User: The target is the C-terminal domain of the DNA helicase RuvA subunit: MGRCNGCGLHSHLVIPQDDNKRYLCPVCYENEIEYNETLEAFQEALALGYSPKEALRDLEDCVESSPKALSEIRSVVKYGV

The starting antibody Fv is: VH: DVQLQESGPSLVKPSQTLSLTCSVTGDSITDGDWSWIRKFPGNRLEYMGYVDYDGNTYYNPSLKSRISITRDTSKNQYYLDLNSVTTEDTATYYCANRRRHYWGQGTLVTVSA VL: DIVLTQSPATLSVTPGNSVSLSCRASQSIGASAHWYQQKSHESPRLLIKYAHHLKSGIPSRFRGRGRGTRFRLSINSVETEDFGMYFCQQEGETSSTFGGGTKLEIK

Modelled complex:
Amino acid sequence: MGRCNGCGLHSHLVIPQDDNKRYLCPVCYENEIEYNETLEAFQEALALGYSPKEALRDLEDCVESSPKALSEIRSVVKYGV
Amino acid sequence: DVQLQESGPSLVKPSQTLSLTCSVTGDSITDGDWSWIRKFPGNRLEYMGYVDYDGNTYYNPSLKSRISITRDTSKNQYYLDLNSVTTEDTATYYCANRRRHYWGQGTLVTVSA
Amino acid sequence: DIVLTQSPATLSVTPGNSVSLSCRASQSIGASAHWYQQKSHESPRLLIKYAHHLKSGIPSRFRGRGRGTRFRLSINSVETEDFGMYFCQQEGETSSTFGGGTKLEIK
């Protein structure tokens, strides 16, 4: 039983992160994986020569893309940051 | 909906040029990268090359001396020419959108004397 | 040149069982591995992009994992429509490479 650093709730299982500096429940753990994988896929597409708009479209056409990561990527595509 | 359709001869003699057309509907060929891929007997796939949205071409090094990919934007078509074919060029040829992964139905080309 | 080696070459399975297909790259390709299915008399169909990202419309029983040089496609509870060829693909900036394929067939 531990406290999740992601959602703040207690969970029967928490997964250590960052050399035991924080802990996540399974739901927050999966969300963080999806976030990082979505950002990584965006960077891989850019490295392959996709435009930012093409890379975003590609990820929006996939299940399991992180909504949080997509929102941040949309901001980058729209405002060029 | 994007659709790709290969067309051309199904039989080509050795030493001739294999010429295929891909007709694209539902998208402009100036808005993507367009590939040719072939599948040999025995289910091996080979990426042949592509033409990008600006009309630049990129070829598999193993084919570079024999391959030409061109396009006609007014017809929304792109083309494969493969020179000096041999029986080893017998395959099913596919056109495809490189990044959206839409494939045509494929056309079998047999190279035989 | 990057070589993709798929194993096994043929995998016989009874519907309802789960399977895992392997793809190994000759050098690290990060997460730039994609998976295709080709059923008899059909064109290849993209299942998974960037090793992990399931294409919209593909059943959730398909799952991709891997990074670097080792990649796997899992099919949980194989259905009769899943039989056919499976290919991994390495996407490069100017060219691409396919694995030799795995034939999934009914036992």

What is the site like?

Expert: Its helical parts mix acidic residues (Glu37, Glu40, Glu44, Glu54, Asp58, Asp61) with nonpolar ones (Ala41, Ala45, Leu48, Leu59), while loops contribute Gly49, Tyr50, Cys62 and Val63. Numbering is sequential along each chain; antibody residues carry VH or VL, and unlabelled residues are the target's.

All structures here are computed models, so every binding outcome is a prediction rather than a measurement. Each round is compared with the template, the best design so far.

User: What does VH R100K + VL L54Y + VL E93M do?

Expert: The starting Fv has no reliable placement on the target, so the old residues have no assignable contacts. The combination is predicted to be damaging. The variant is also unplaced, leaving the cause unknown.

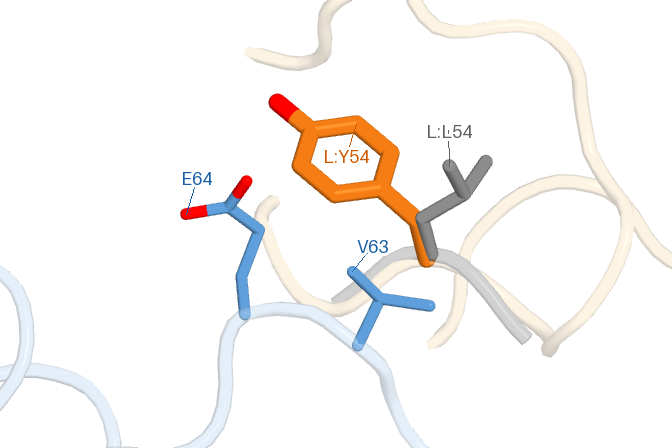
VL L54Y near Val63 and Glu64, with the old side chain gray, the new one orange and target residues blue. In every panel, a dashed line is a polar contact in that particular model; some don't hold up in repeat predictions, and the text doesn't count them.

User: And VL G30E + VL S56D?

Expert: These CDR-L1 and CDR-L2 residues likewise lack known partners. The prediction is that the pair is damaging. No clear pose emerges, though added negative charge may suit this acidic site poorly.

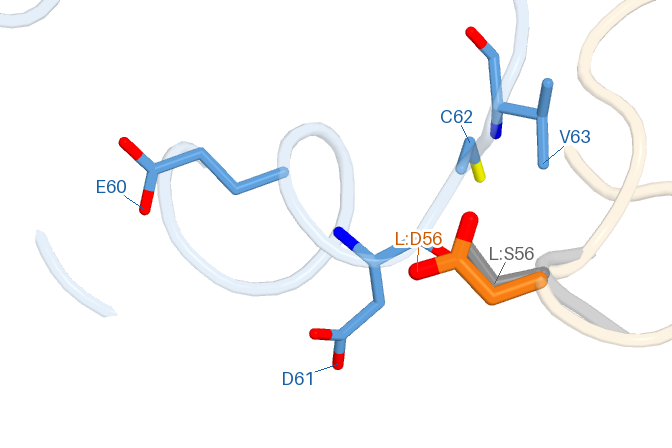
VL S56D with Glu60, Asp61, Cys62 and Val63.

User: What about VL Y50L?

Expert: VL Tyr50, in CDR-L2, has no established contacts. Leucine is predicted to be damaging. It removes an aromatic ring and a hydroxyl, but the complex is too uncertain to show which matters.

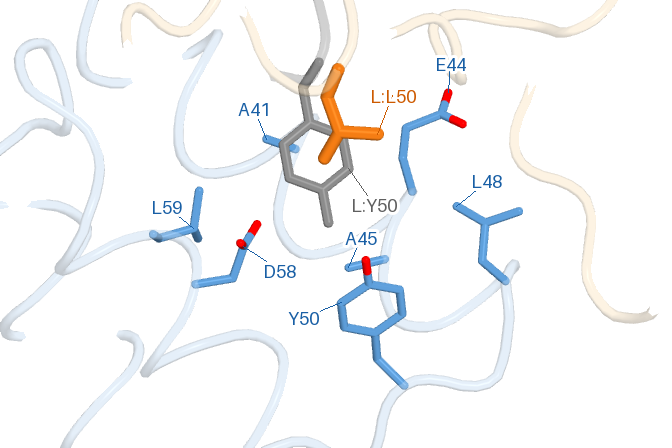
VL Y50L with Ala41, Glu44, Ala45 and Asp58.

User: How does VL I29V + VL H53L fare?

Expert: Neither old residue, in CDR-L1 and CDR-L2 respectively, has a defined partner. The pair is predicted to be tolerated, with no real gain, so the template stays. VL Leu53 rests against Cys62, while VL Val29 makes no lasting contact.

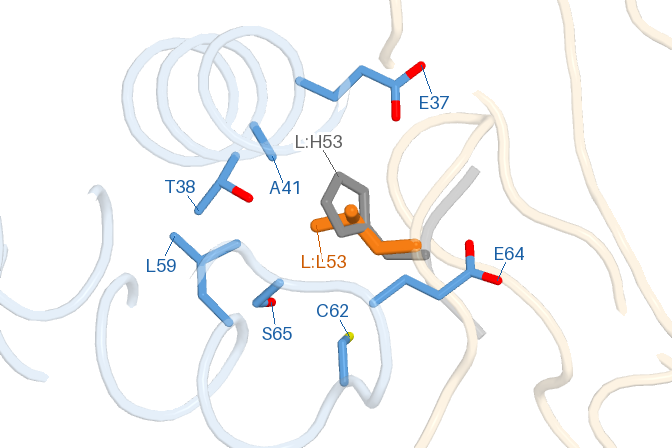
VL H53L with Ala41, Leu59 and Cys62.

User: What happens with VL Y50I?

Expert: The tyrosine's contacts are still undefined. Isoleucine comes out as damaging in the predictions. The pose remains unresolved, but together with leucine this suggests that hydrophobicity alone is insufficient here.

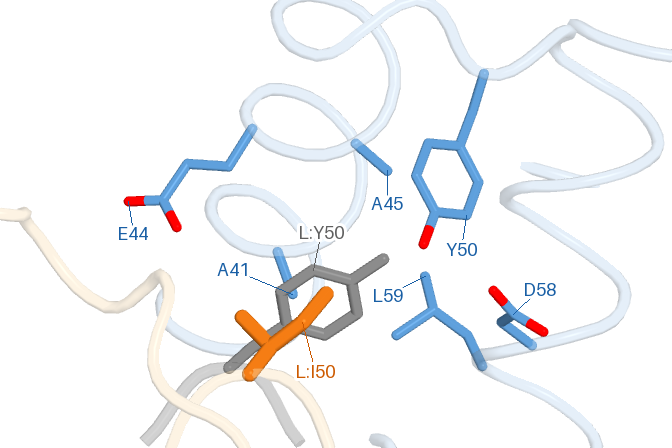
VL Y50I with Ala41, Glu44, Ala45 and Asp58.

User: And VL H53L alone?

Expert: VL His53 has no assignable contacts. This substitution is predicted to be advantageous, and it enters the template. VL Leu53 lies against Ala41 and Cys62, a nonpolar patch that probably suits it better than polar histidine. By comparison, VL I29V seems to offset this benefit in the earlier pair.

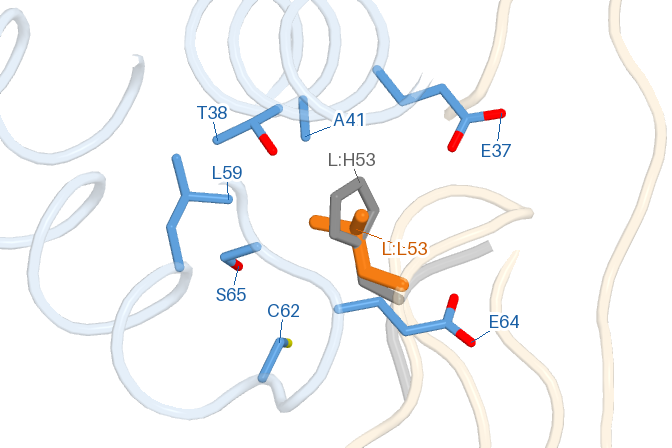
VL H53L with Glu37, Ala41, Leu59 and Cys62.

User: What does VL L54F + VL E91D do?

Expert: VL Leu54 makes a main-chain hydrogen bond with Val63 and touches Glu64. VL Glu91, in CDR-L3, meets Leu48 and hydrogen-bonds to the target's Tyr50. The pair is predicted to be severely damaging. The model loses its reliable pose; a bulkier ring or a shorter acid could be responsible.

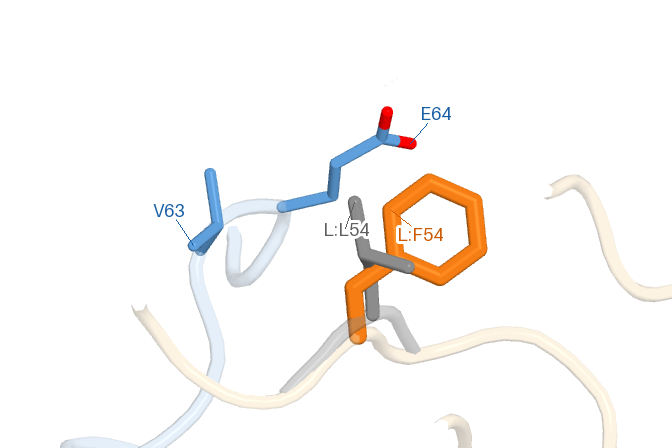
VL L54F with Val63 and Glu64.

User: What about VL E91M?

Expert: This replaces the same glutamate, beside Leu48 and the target's Tyr50. Here methionine is predicted to be damaging. It still touches Leu48 but cannot keep the hydrogen bond, and VL Ser32 loses its bond to Glu44. In this template, those losses may outweigh new bonds from framework VL Lys49 to Asp61 and the Asp58 backbone.

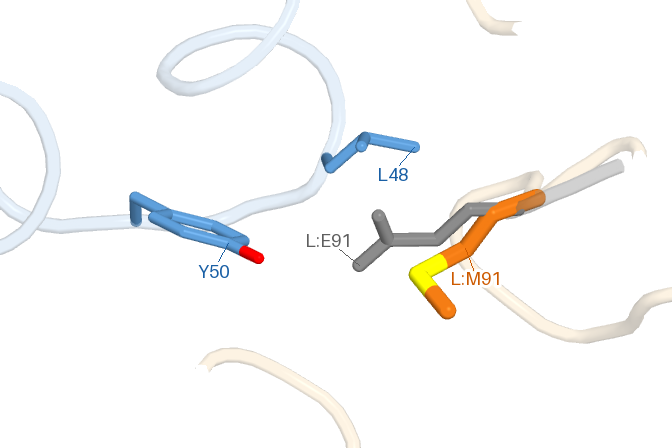
VL E91M with the target's Leu48 and Tyr50.

User: And VL Y50E?

Expert: VL Tyr50 now lies across Ala41, Glu44 and Ala45 and hydrogen-bonds to Asp58. Glutamate is predicted to be highly damaging. No dependable pose remains, plausibly because the ring's packing is gone and a negative charge faces the target's acids.

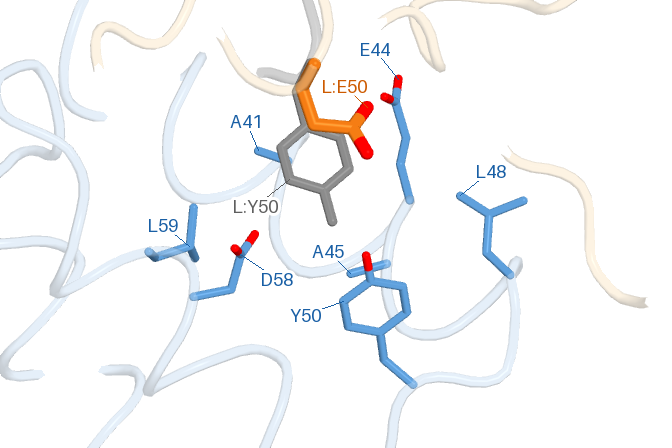
VL Y50E with Ala41, Glu44, Ala45 and Asp58.

User: How about VL Y50S + VL E91D?

Expert: These replace the tyrosine reaching Asp58 and the glutamate reaching the target's Tyr50. The predictions make this very damaging, and the placement becomes uncertain. Both side chains may be too short for their former partners, though their effects cannot be separated.

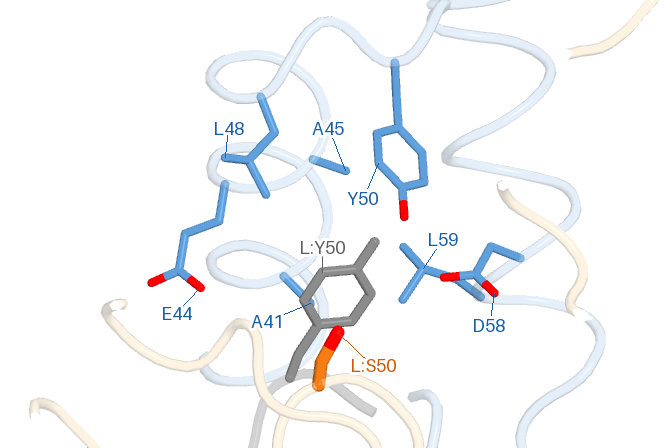
VL Y50S with Ala41, Glu44, Ala45 and Asp58.

User: What comes of VL K55R + VL E93L?

Expert: VL Lys55 forms a salt bridge with Asp61, and VL Glu93 only grazes Ala47 and Leu48. The pair is predicted to be advantageous, so both join the template. VL Leu93 settles against Leu48, while VL Arg55 brushes Asp58, Asp61, Cys62 and Val63. Trading an acid for nonpolar packing may help, but neither substitution is isolated.

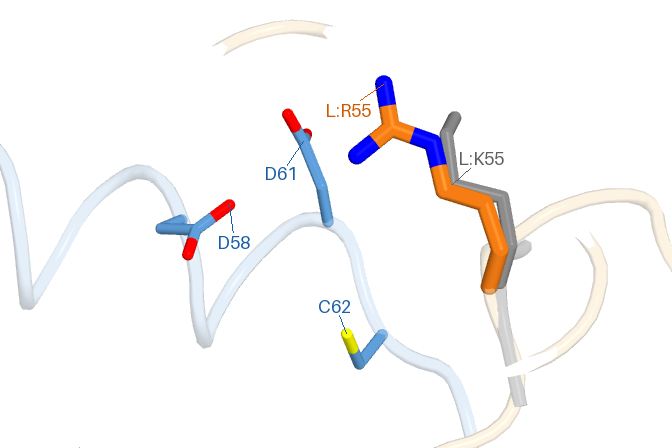
VL K55R with Asp58, Asp61 and Cys62.

User: And VL S32A + VL L93R?

Expert: VL Ser32 hydrogen-bonds to Glu44, and VL Leu93 touches Leu48. These are predicted to be tolerated, leaving the template unchanged. VL Ala32 hardly reaches Glu44, while VL Arg93 keeps the Leu48 contact and hydrogen-bonds to the Ala47 backbone. One bond may compensate for the other.

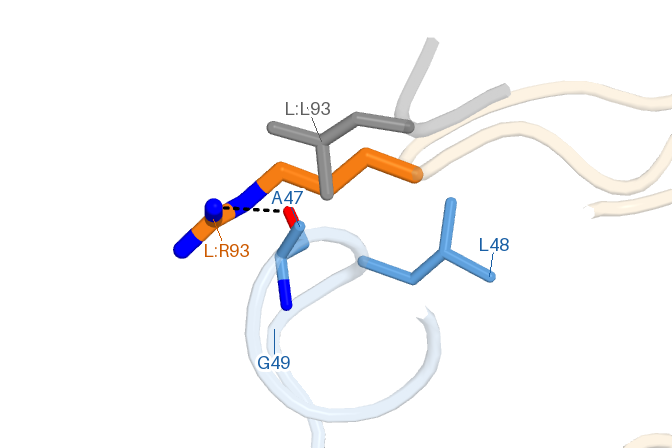
VL L93R with Ala47, Leu48 and Gly49.

User: What about VL A31P + VL S56L?

Expert: VL Ala31 touches Glu40 and Glu44, its backbone hydrogen-bonding to the latter. VL Ser56 bonds to the Asp61 backbone through both main chain and side chain. The predicted effect is advantageous, and both are carried forward.

VL Pro31 gives up the hydrogen bond but keeps the packing. VL Leu56 keeps the main-chain bond and covers Asp61, Cys62 and Val63. Broader nonpolar contact, a stiffer CDR-L1, or both could explain the gain.

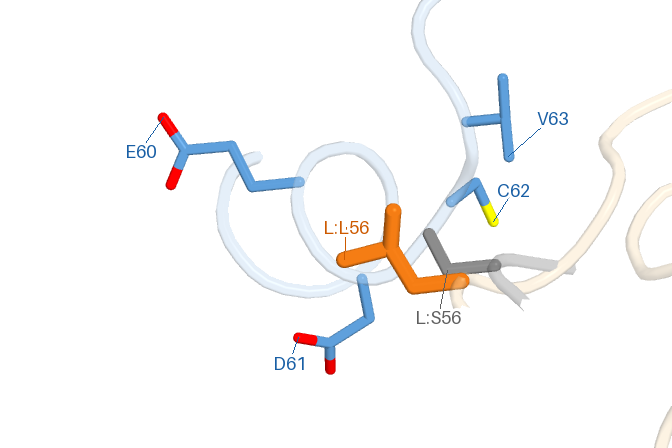
VL S56L with Asp61, Cys62 and Val63.

User: How does VL R55K + VL L56S + VL L93I fare?

Expert: In this template VL Arg55 forms salt bridges with Asp58 and Asp61, VL Leu56 covers Asp61 through Val63, and VL Leu93 meets Leu48. The set is predicted to be strongly damaging.

VL Ile93 still touches Leu48, but VL Lys55 pairs only with Asp61, VL Ser56 loses the packing, and VH Arg100 loses its Asp61 salt bridge. A weaker hold around Asp58 through Val63 is the likely cause.

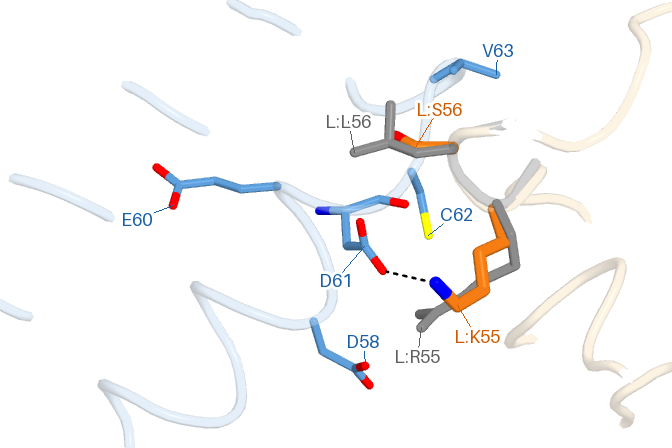
VL L56S + VL R55K with Asp58, Asp61, Cys62 and Val63.

User: And VL S32P + VL L53F + VL L54K?

Expert: VL Ser32 bonds to Glu44, VL Leu53 touches Cys62, and VL Leu54 lies against Val63 with a main-chain bond. Together the substitutions are predicted to be damaging.

VL Phe53 spreads over a wider patch, including Glu37, Ala41 and Leu59, and VL Lys54 gains a salt bridge with Glu64. However, VL Pro32 loses the Glu44 bond, VL Tyr50 leaves Glu44 and Ala45, and VH Arg100 no longer pairs with Asp61. The new contacts may cost more valuable ones.

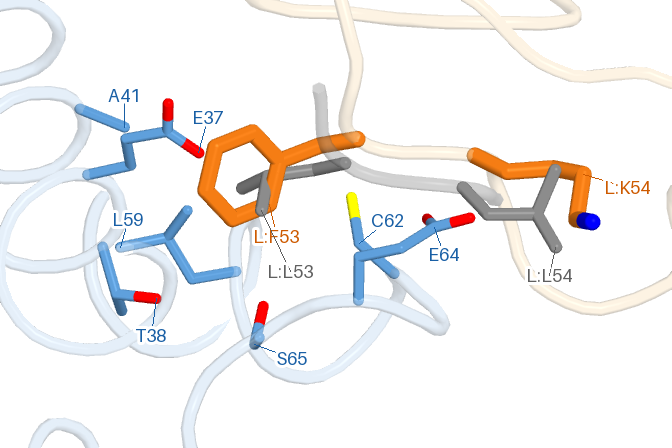
VL L53F + VL L54K with Glu37, Ala41, Leu59, Cys62 and Glu64.

User: What does VH Y53D + VH R99K + VL E91M do?

Expert: VH Tyr53, in CDR-H2, has no stable contact. VH Arg99, in CDR-H3, bonds to the Gly49 backbone, touches the target's Tyr50 and pairs with Glu54. VL Glu91 now touches only Leu48. The trio is predicted to be advantageous and becomes the template.

VH Lys99 keeps arginine's contacts and also lies along Glu54, while VL Met91 meets both Leu48 and the target's Tyr50. VH His101 gains a hydrogen bond to Asp58, though VL Arg55 loses its salt bridge there. VH Asp53 remains without a steady partner.

Methionine may fit better now because the glutamate has no hydrogen bond left to lose, but the VH substitutions could equally drive the gain.

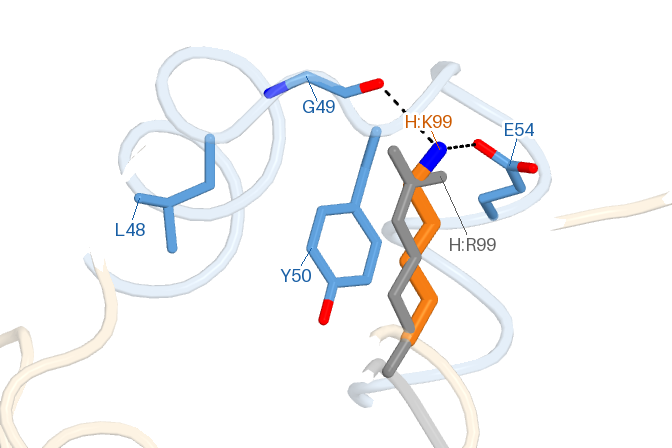
VH R99K with the target's Leu48, Gly49, Tyr50 and Glu54.

User: Which design is best overall?

Expert: That template, predicted to bind far better than the start, with a confidently modelled interface. It carries VH Y53D + VH R99K + VL A31P + VL H53L + VL K55R + VL S56L + VL E91M + VL E93L.

Its sequence is: VH: DVQLQESGPSLVKPSQTLSLTCSVTGDSITDGDWSWIRKFPGNRLEYMGYVDDDGNTYYNPSLKSRISITRDTSKNQYYLDLNSVTTEDTATYYCANRKRHYWGQGTLVTVSA VL: DIVLTQSPATLSVTPGNSVSLSCRASQSIGPSAHWYQQKSHESPRLLIKYAHLLRLGIPSRFRGRGRGTRFRLSINSVETEDFGMYFCQQMGLTSSTFGGGTKLEIK

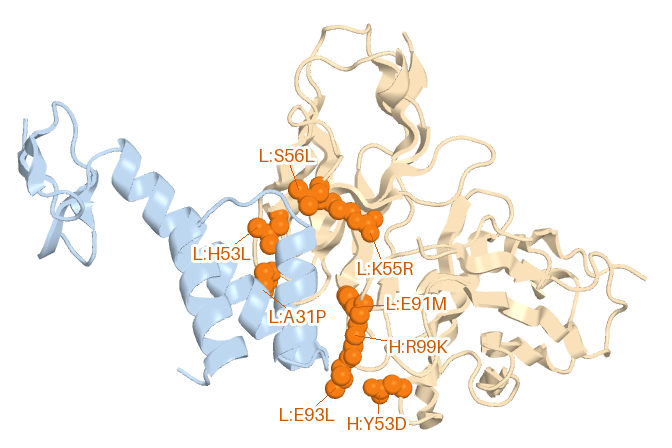
The whole final complex, target pale blue and binder pale orange, with side chains that differ from the start as orange spheres.

User: What does this target want from a binder?

Expert: The predictions favor an interface centered on CDR-L2. VL Tyr50 supplies a ring over Ala41, Glu44 and Ala45 and a hydrogen bond to Asp58. Leucines at VL 53, 54 and 56 cover Cys62 and Val63, supported by main-chain bonds to Asp61 and Val63. VL Met91 and VL Leu93 meet Leu48, although arginine at VL 93 is tolerated alongside VL S32A.

Around this packing, the models favor positive charges facing the acids: VL Lys49 at Asp58 and Asp61, VL Arg55 at Asp61, VL Arg67 at Glu40, and VH Lys99 at Glu54. VL Pro31 rests on Glu40 and Glu44, while VL Ser32 and VH His101 hydrogen-bond to Glu44 and Asp58 respectively.

They disfavor replacing VL Tyr50 with aliphatic or acidic residues. With less certainty, since these substitutions come in combinations, they also argue against aromatic rings at VL 53 or 54, small polar residues at VL 56, and aspartate at VL 91.